Nanobody substitutions against a DUF3297 family protein from Caulobacteraceae

Target sequence: MADDLPDRLCTNPRSPYYDETLLQQGIGIRFRGEEKTNVDEYCVSEGWVKVAVGNKVDRKGNPMTIKLSGPVEPYLKPNE

Starting nanobody, numbered sequentially rather than by an antibody scheme: QVQLQESGGGSVQAGGSLRLSCVASGSIYYINTMDWYRQAPGKQRELVAGILSRGRTKYGDFVKGRFTISRDNAKNTVYLQMDSLKPEDTAVYYCAAGVIYTLGRRERYWGHGTQVTVSS

All structures and effects here come from computed predictions, not from measurements.

1. Problem: The binder's Ile100, in CDR3, rests against target Thr11 and Leu23. What does changing Ile100 to Phe do? Solution: Predicted affinity is about the same, so the starting design remains the running best. The ring keeps Leu23 and reaches target Tyr18, Glu20 and Gln24, but leaves Thr11, while binder Ile28 loses its contacts. The gains and losses may cancel.

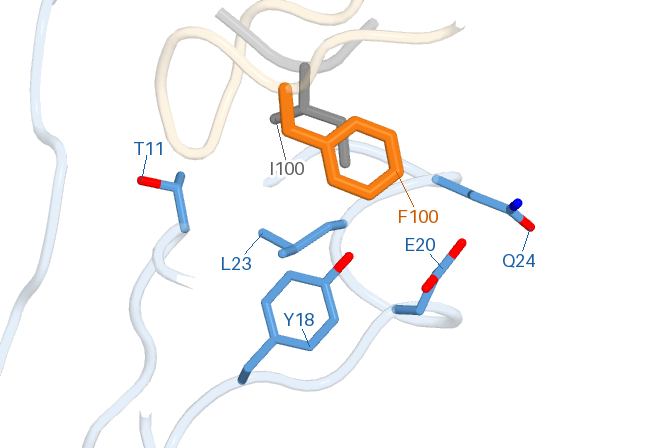
Ile100 to Phe beside target Thr11, Tyr18, Glu20, Leu23 and Gln24, with the old side chain gray, the new one orange and target residues blue. These views use one predicted model apiece and draw its polar contacts as dashes; the text counts only contacts that most of the models share.

2. Problem: In CDR2, binder Leu52 lies against target Glu20. How does Leu52 to Gln compare? Solution: The predicted stability of the complex hardly moves, and Leu stays. Gln touches the same glutamate, and binder Ser53 gains a hydrogen bond to it, though binder Arg54 loses one to target Ser15. Leucine's nonpolar character seems to offer nothing special here.

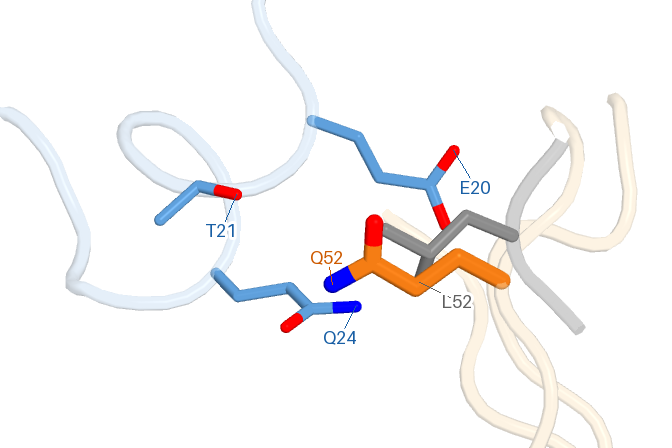
Leu52 to Gln, with target Glu20, Thr21 and Gln24.

3. Problem: Binder Leu103, in CDR3, nestles among target Leu9, Thr11, Ile27, Ile29 and Val39 through Tyr42, forming backbone hydrogen bonds with Ile27 and Val39. What follows from Leu103 to Asp? Solution: Predicted affinity is far lower, and the mutant is dropped. No reliable binding arrangement emerges. A carboxylate is probably costly to bury in this largely nonpolar pocket, especially near the target's acidic Asp40 and Glu41.

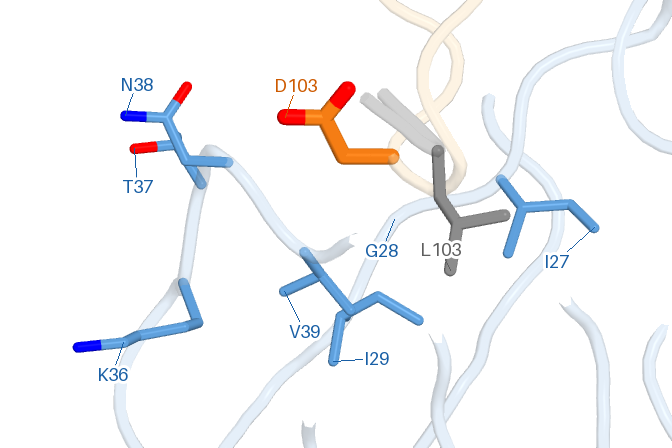
Leu103 to Asp, with target Ile27, Ile29, Asn38 and Val39.

4. Problem: Binder Tyr101, also in CDR3, only grazes target Asp40. What is the effect of Tyr101 to Ala? Solution: The substitution is predicted to destabilize the complex, so Tyr is kept. The mutant cannot be placed confidently on the target. So faint a contact does not explain the loss, though the ring might support the loop's shape.

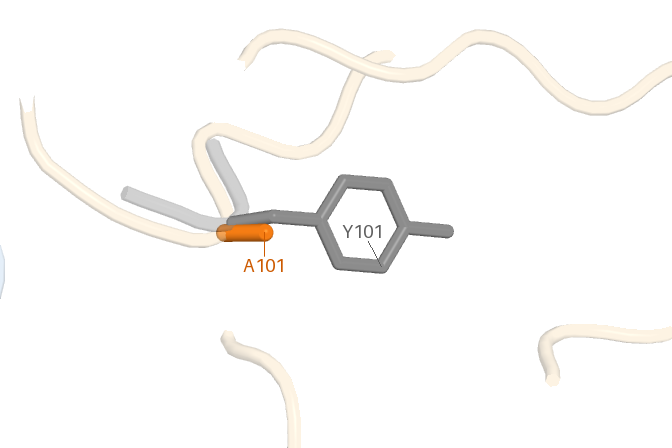
Tyr101 to Ala, with no target residue near enough to be drawn.

5. Problem: The binder's CDR3 residue Arg106 lies along target Gln24 and Gln25 and hydrogen-bonds to the Gln24 backbone. How does Arg106 to Thr fare? Solution: Predicted affinity is lower, and Arg stays. The mutant's position on the target is uncertain, but threonine is probably too short to reach the backbone or cover the glutamines.

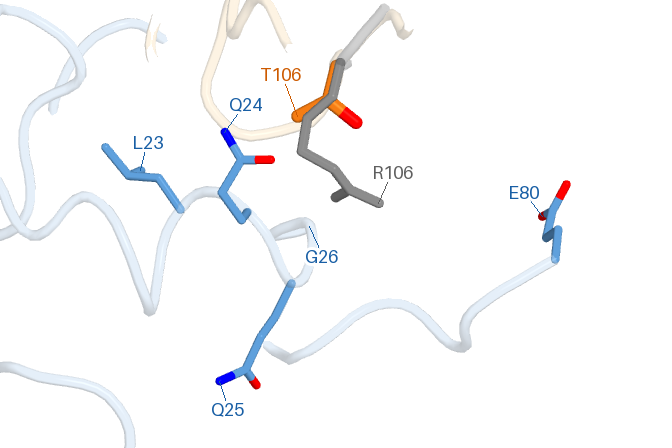
Arg106 to Thr, with target Leu23, Gln24, Gln25 and Gly26.

6. Problem: Binder Arg56, in CDR2, brushes target Glu20 and Thr21. Does Arg56 to Pro matter? Solution: Predicted affinity is essentially unchanged, and the substitution is not adopted. Proline makes no lasting target contact, while a few contacts shift elsewhere. Despite the nearby glutamate, the arginine's charge appears to contribute little.

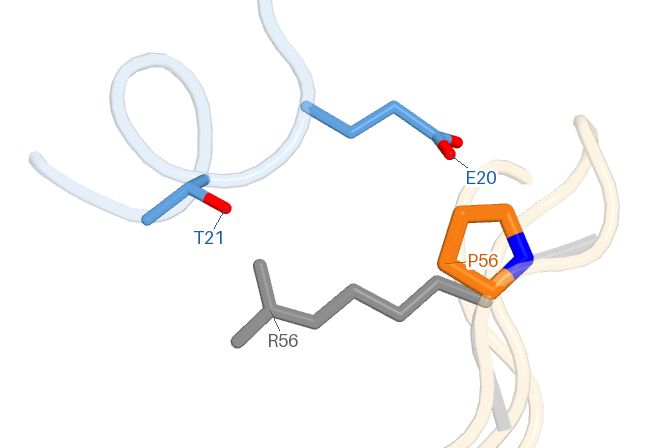
Arg56 to Pro, with target Glu20 and Thr21.

7. Problem: In CDR1, binder Tyr30 sits against target Asn12, Pro13, Asn62 and Pro63, hydrogen-bonding to both asparagines. What happens with Tyr30 to Met? Solution: A less stable complex is predicted, so Tyr remains. The mutant has no dependable modelled position. Methionine probably cannot replace a flat ring that suits the prolines and a hydroxyl that can serve polar partners.

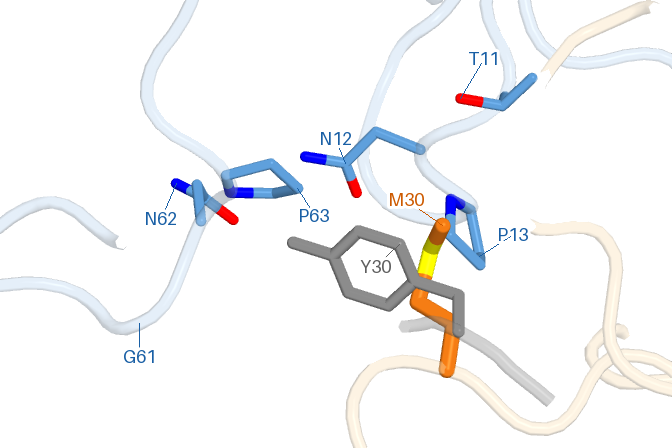
Tyr30 to Met, with target Asn12, Pro13, Asn62 and Pro63.

8. Problem: Binder Leu103 occupies the pocket lined by target Leu9, Ile27, Val39 and Tyr42. What about the uncharged substitution Leu103 to Thr? Solution: Predicted affinity falls sharply, and the mutant is discarded. Again, no trustworthy arrangement is found. Avoiding charge is evidently not enough, and a short, partly polar side chain probably leaves the pocket underfilled.

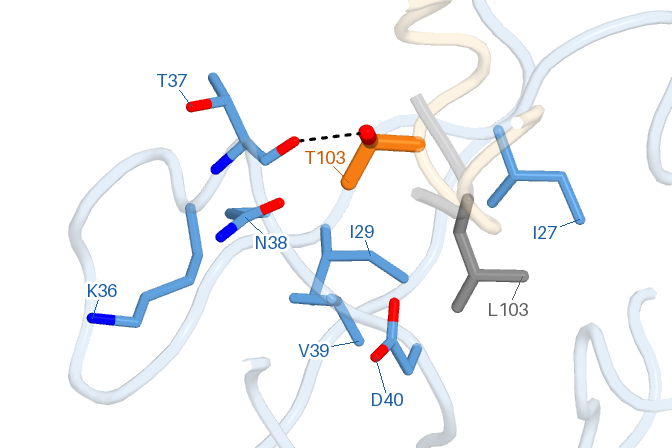
Leu103 to Thr, with target Ile27, Ile29, Val39 and Asp40.

9. Problem: Binder Leu52 has target Glu20 as its only partner. What does Leu52 to His bring? Solution: This is predicted to destabilize the complex, and the starting design stands. The binding geometry is uncertain, but a rigid ring may fit less easily beside Glu20 than flexible Leu or Gln.

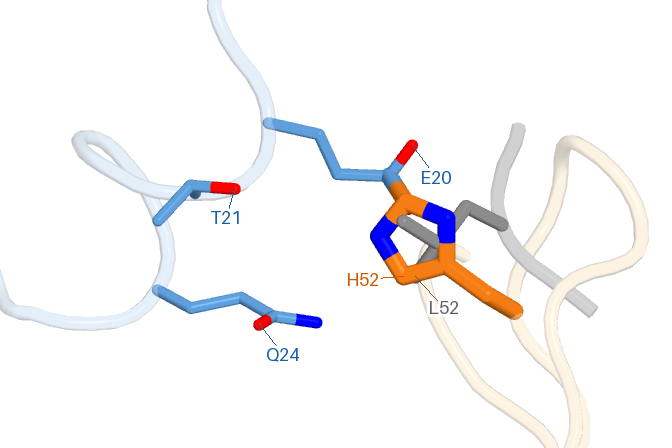
Leu52 to His, with target Glu20, Thr21 and Gln24.

10. Problem: Binder Gly55, in CDR2, has no consistent contact with the target. What is expected of Gly55 to Asp? Solution: Predicted affinity is lower, so Gly is retained. The mutant finds no convincing placement, and contacts offer no explanation. Glycine may permit a turn that aspartate strains, or the charge may be unwelcome near an acidic target surface.

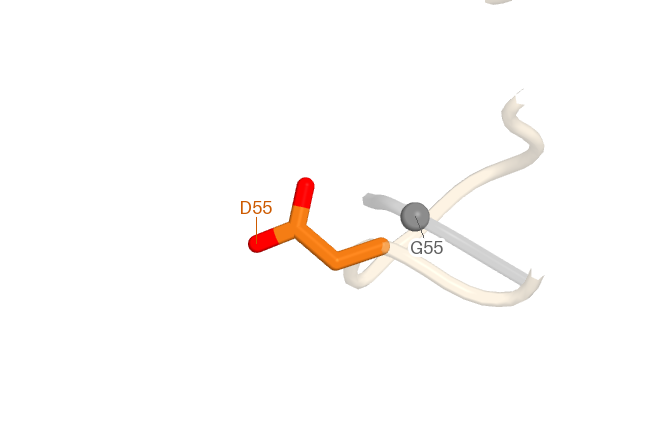
Gly55 to Asp, with no target residue within drawing range.

11. Problem: The side chain of binder Leu52 leans on target Glu20. What results from Leu52 to Gly? Solution: Predicted affinity is higher, and this mutant becomes the running best. Gly52 scarcely meets Glu20, while binder Ser53 gains a hydrogen bond to it, and binder Ile28 and Tyr30 lose some packing. That bond also appeared in neutral mutants, so relief of crowding around Glu20 may be the better explanation.

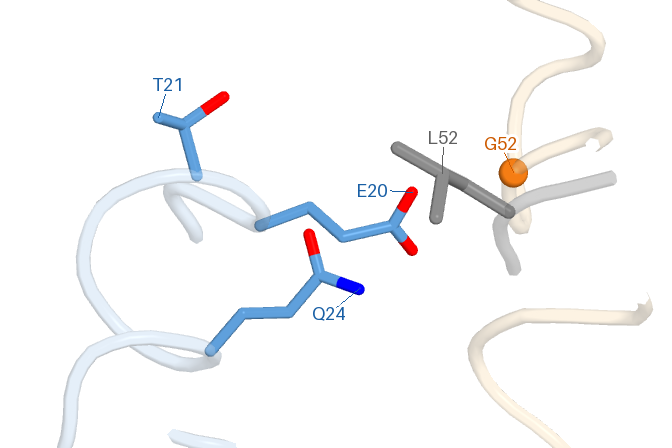
Leu52 to Gly, with target Glu20, Thr21 and Gln24.

12. Problem: Binder Asn32, in CDR1, hydrogen-bonds to target Tyr18. With Gly52 in place, what does Asn32 to Leu do? Solution: The complex is predicted to be less stable, and Asn stays. Leucine touches target Glu20, Leu23 and Gln24, and binder Tyr30 packs more widely, but the bond to Tyr18 is gone. This partly polar spot seems to favor a compact hydrogen-bonding group over added bulk.

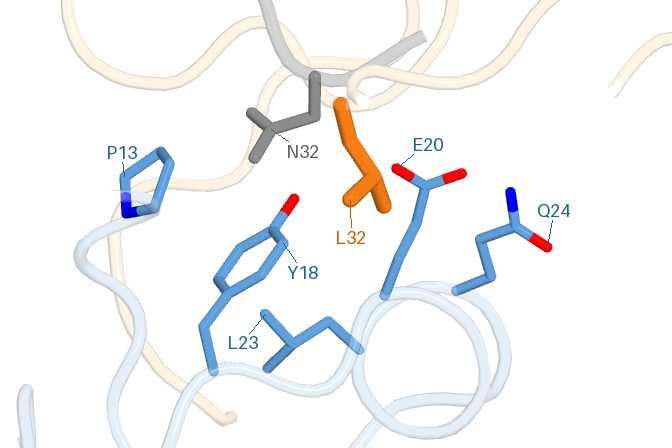
Asn32 to Leu, with target Tyr18, Glu20, Leu23 and Gln24.

13. Problem: In the running best, CDR2 residue Ser53 hydrogen-bonds to target Tyr18 and Glu20, and its backbone also bonds to Glu20. How does Ser53 to Ala compare? Solution: The substitution is predicted to stabilize the complex and is carried forward with Gly52. Alanine keeps the backbone bond and settles against target Pro13 and Tyr18, while binder Tyr30 regains packing on target Asn12 and Pro63. A methyl may suit these rings better than a hydroxyl that must shed water to bind.

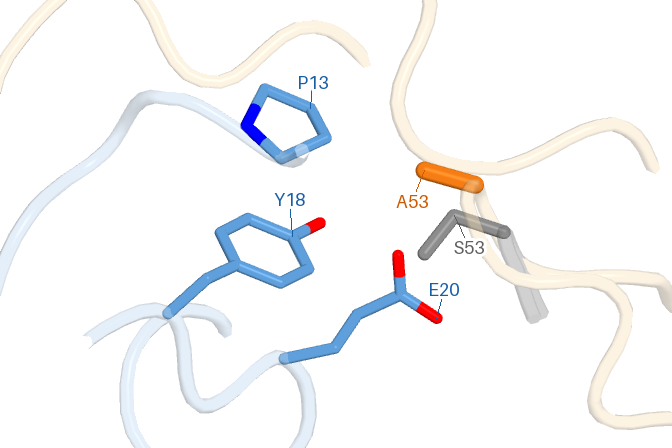
Ser53 to Ala, with target Pro13, Tyr18 and Glu20.

14. Problem: The backbone of binder Gly104, in CDR3, hydrogen-bonds to target Ile27 and Lys77. What comes of Gly104 to Tyr? Solution: Little changes in predicted affinity, and Gly is kept. Both bonds survive, and the ring lies on target Gly28, Thr37 and Lys77, although binder Ala53 and Leu103 each lose a contact. The position appears to work mainly through its backbone.

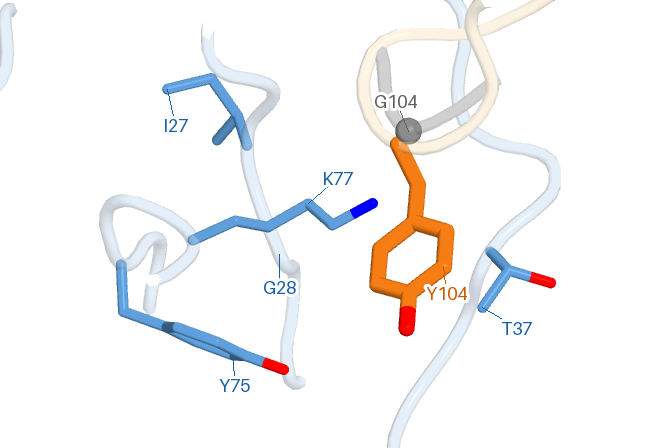
Gly104 to Tyr, with target Ile27, Gly28, Thr37 and Lys77.

15. Problem: Binder Gly52 makes only glancing contact with target Glu20. What is the effect of Gly52 to Thr? Solution: Predicted affinity is much lower, so Gly52 stays. Threonine presses on Glu20, which gains a salt bridge to binder Arg56 but loses its contact with binder Thr33 and its bond to the binder's Ala53 backbone. The branched side chain probably displaces the glutamate from a better position.

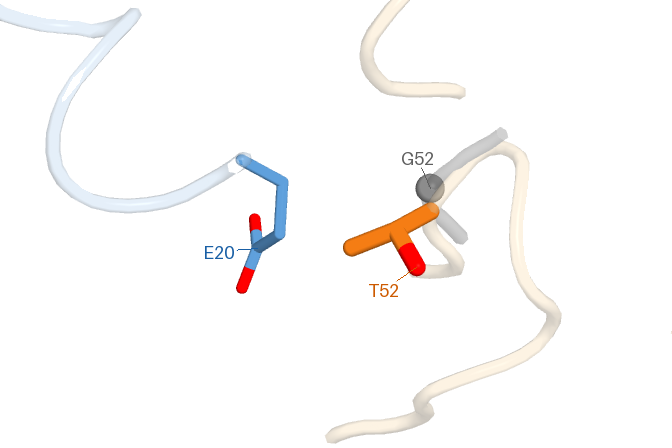
Gly52 to Thr, with target Glu20.

16. Problem: Binder Gly98, in CDR3, makes no regular target contact. How does Gly98 to Leu fare? Solution: Predicted affinity is higher, and Leu98 joins Gly52 and Ala53 in the running best. Leucine rests on target Gln24, and binder Asn32 gains hydrogen bonds to Gln24 and the target's Glu20 backbone. A few packing contacts disappear elsewhere, but the new side chain plausibly fills a gap and steadies Gln24.

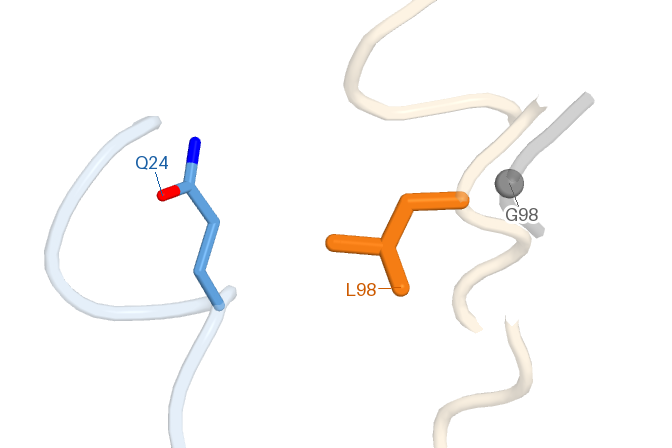
Gly98 to Leu, with target Gln24.

17. Problem: Binder Asn32 now hydrogen-bonds to target Tyr18, Gln24 and the Glu20 backbone. What follows from Asn32 to His? Solution: Strong destabilization of the complex is predicted, and Asn is retained. Histidine keeps the Tyr18 and Glu20 bonds and reaches target Leu23, but loses the Gln24 bond, while binder Ala53 loses its backbone bond to Glu20. As with leucine, extra bulk seems to disturb a closely fitted polar network.

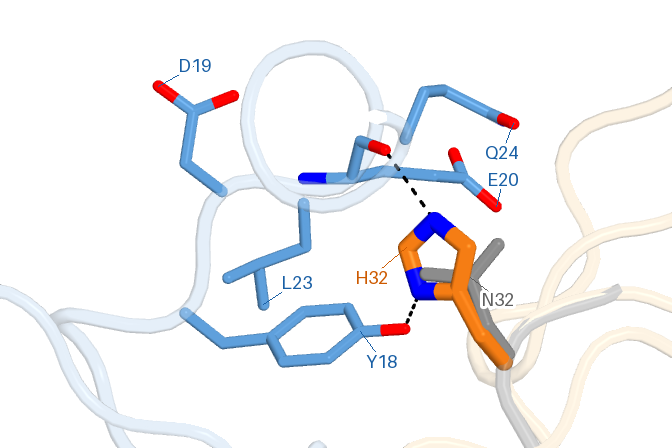
Asn32 to His, with target Tyr18, Glu20, Leu23 and Gln24.

18. Problem: Binder Leu103 sits among target Leu9, Thr11 and Val39 through Tyr42, with backbone bonds to Ile27 and Val39. What does Leu103 to Tyr do? Solution: Predicted affinity is far lower, and Leu stays. Tyrosine touches more of the pocket and hydrogen-bonds to the backbone of target Leu9 and Cys10. However, the backbone bond to Ile27 is lost, as are binder Tyr30's bonds to target Asn12 and Asn62. The ring is probably too large and shifts the binder.

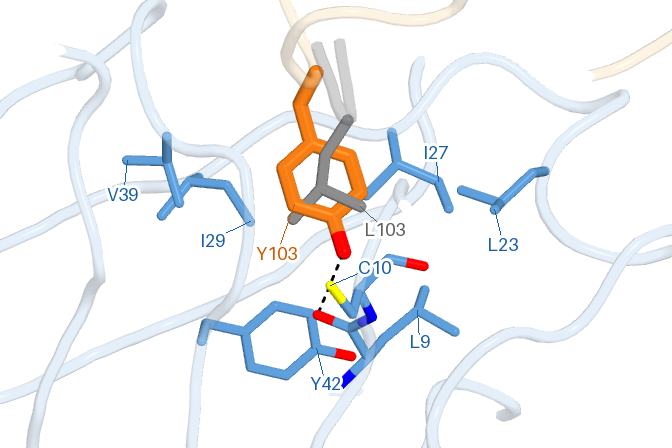
Leu103 to Tyr, with target Leu9, Cys10, Ile27, Val39 and Tyr42.

The best design overall carries Leu52 to Gly, Ser53 to Ala and Gly98 to Leu. Its predicted affinity is far higher than that of the start, and its interface is modelled with confidence.

Final sequence: QVQLQESGGGSVQAGGSLRLSCVASGSIYYINTMDWYRQAPGKQRELVAGIGARGRTKYGDFVKGRFTISRDNAKNTVYLQMDSLKPEDTAVYYCAALVIYTLGRRERYWGHGTQVTVSS

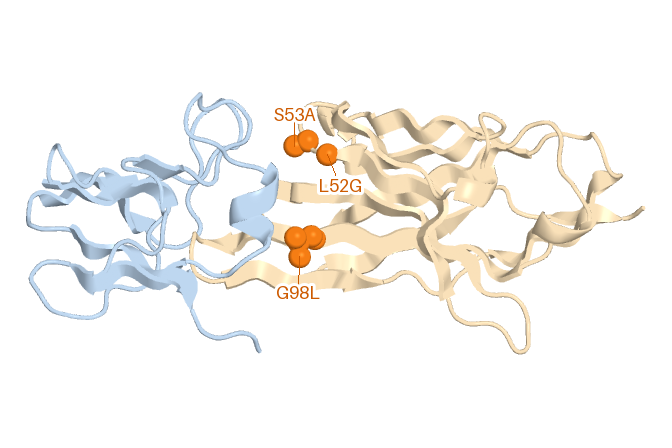
The whole final complex, with the target pale blue, the binder pale orange and side chains that differ from the start as orange spheres.

The predictions favor a medium-sized nonpolar anchor, Leu, at binder position 103, with backbone pairing to target Ile27 and Val39. They favor binder Tyr30 against the target's asparagines and prolines, a compact Asn32 bonding to target Tyr18, Glu20 and Gln24, and Leu98 and the long Arg106 beside target Gln24. Near target Glu20, small residues do best: Gly at binder position 52 and Ala at 53. Binder Tyr101 and Gly55 are worth keeping despite having little or no contact, whereas positions 56, 100 and 104 tolerate the substitutions tried.

The predictions argue against charged, short polar or oversized side chains at binder position 103, added bulk at 32, and His or Thr at 52. Extra contacts are a poor guide when they cost existing hydrogen bonds, particularly those made by the binder's backbone.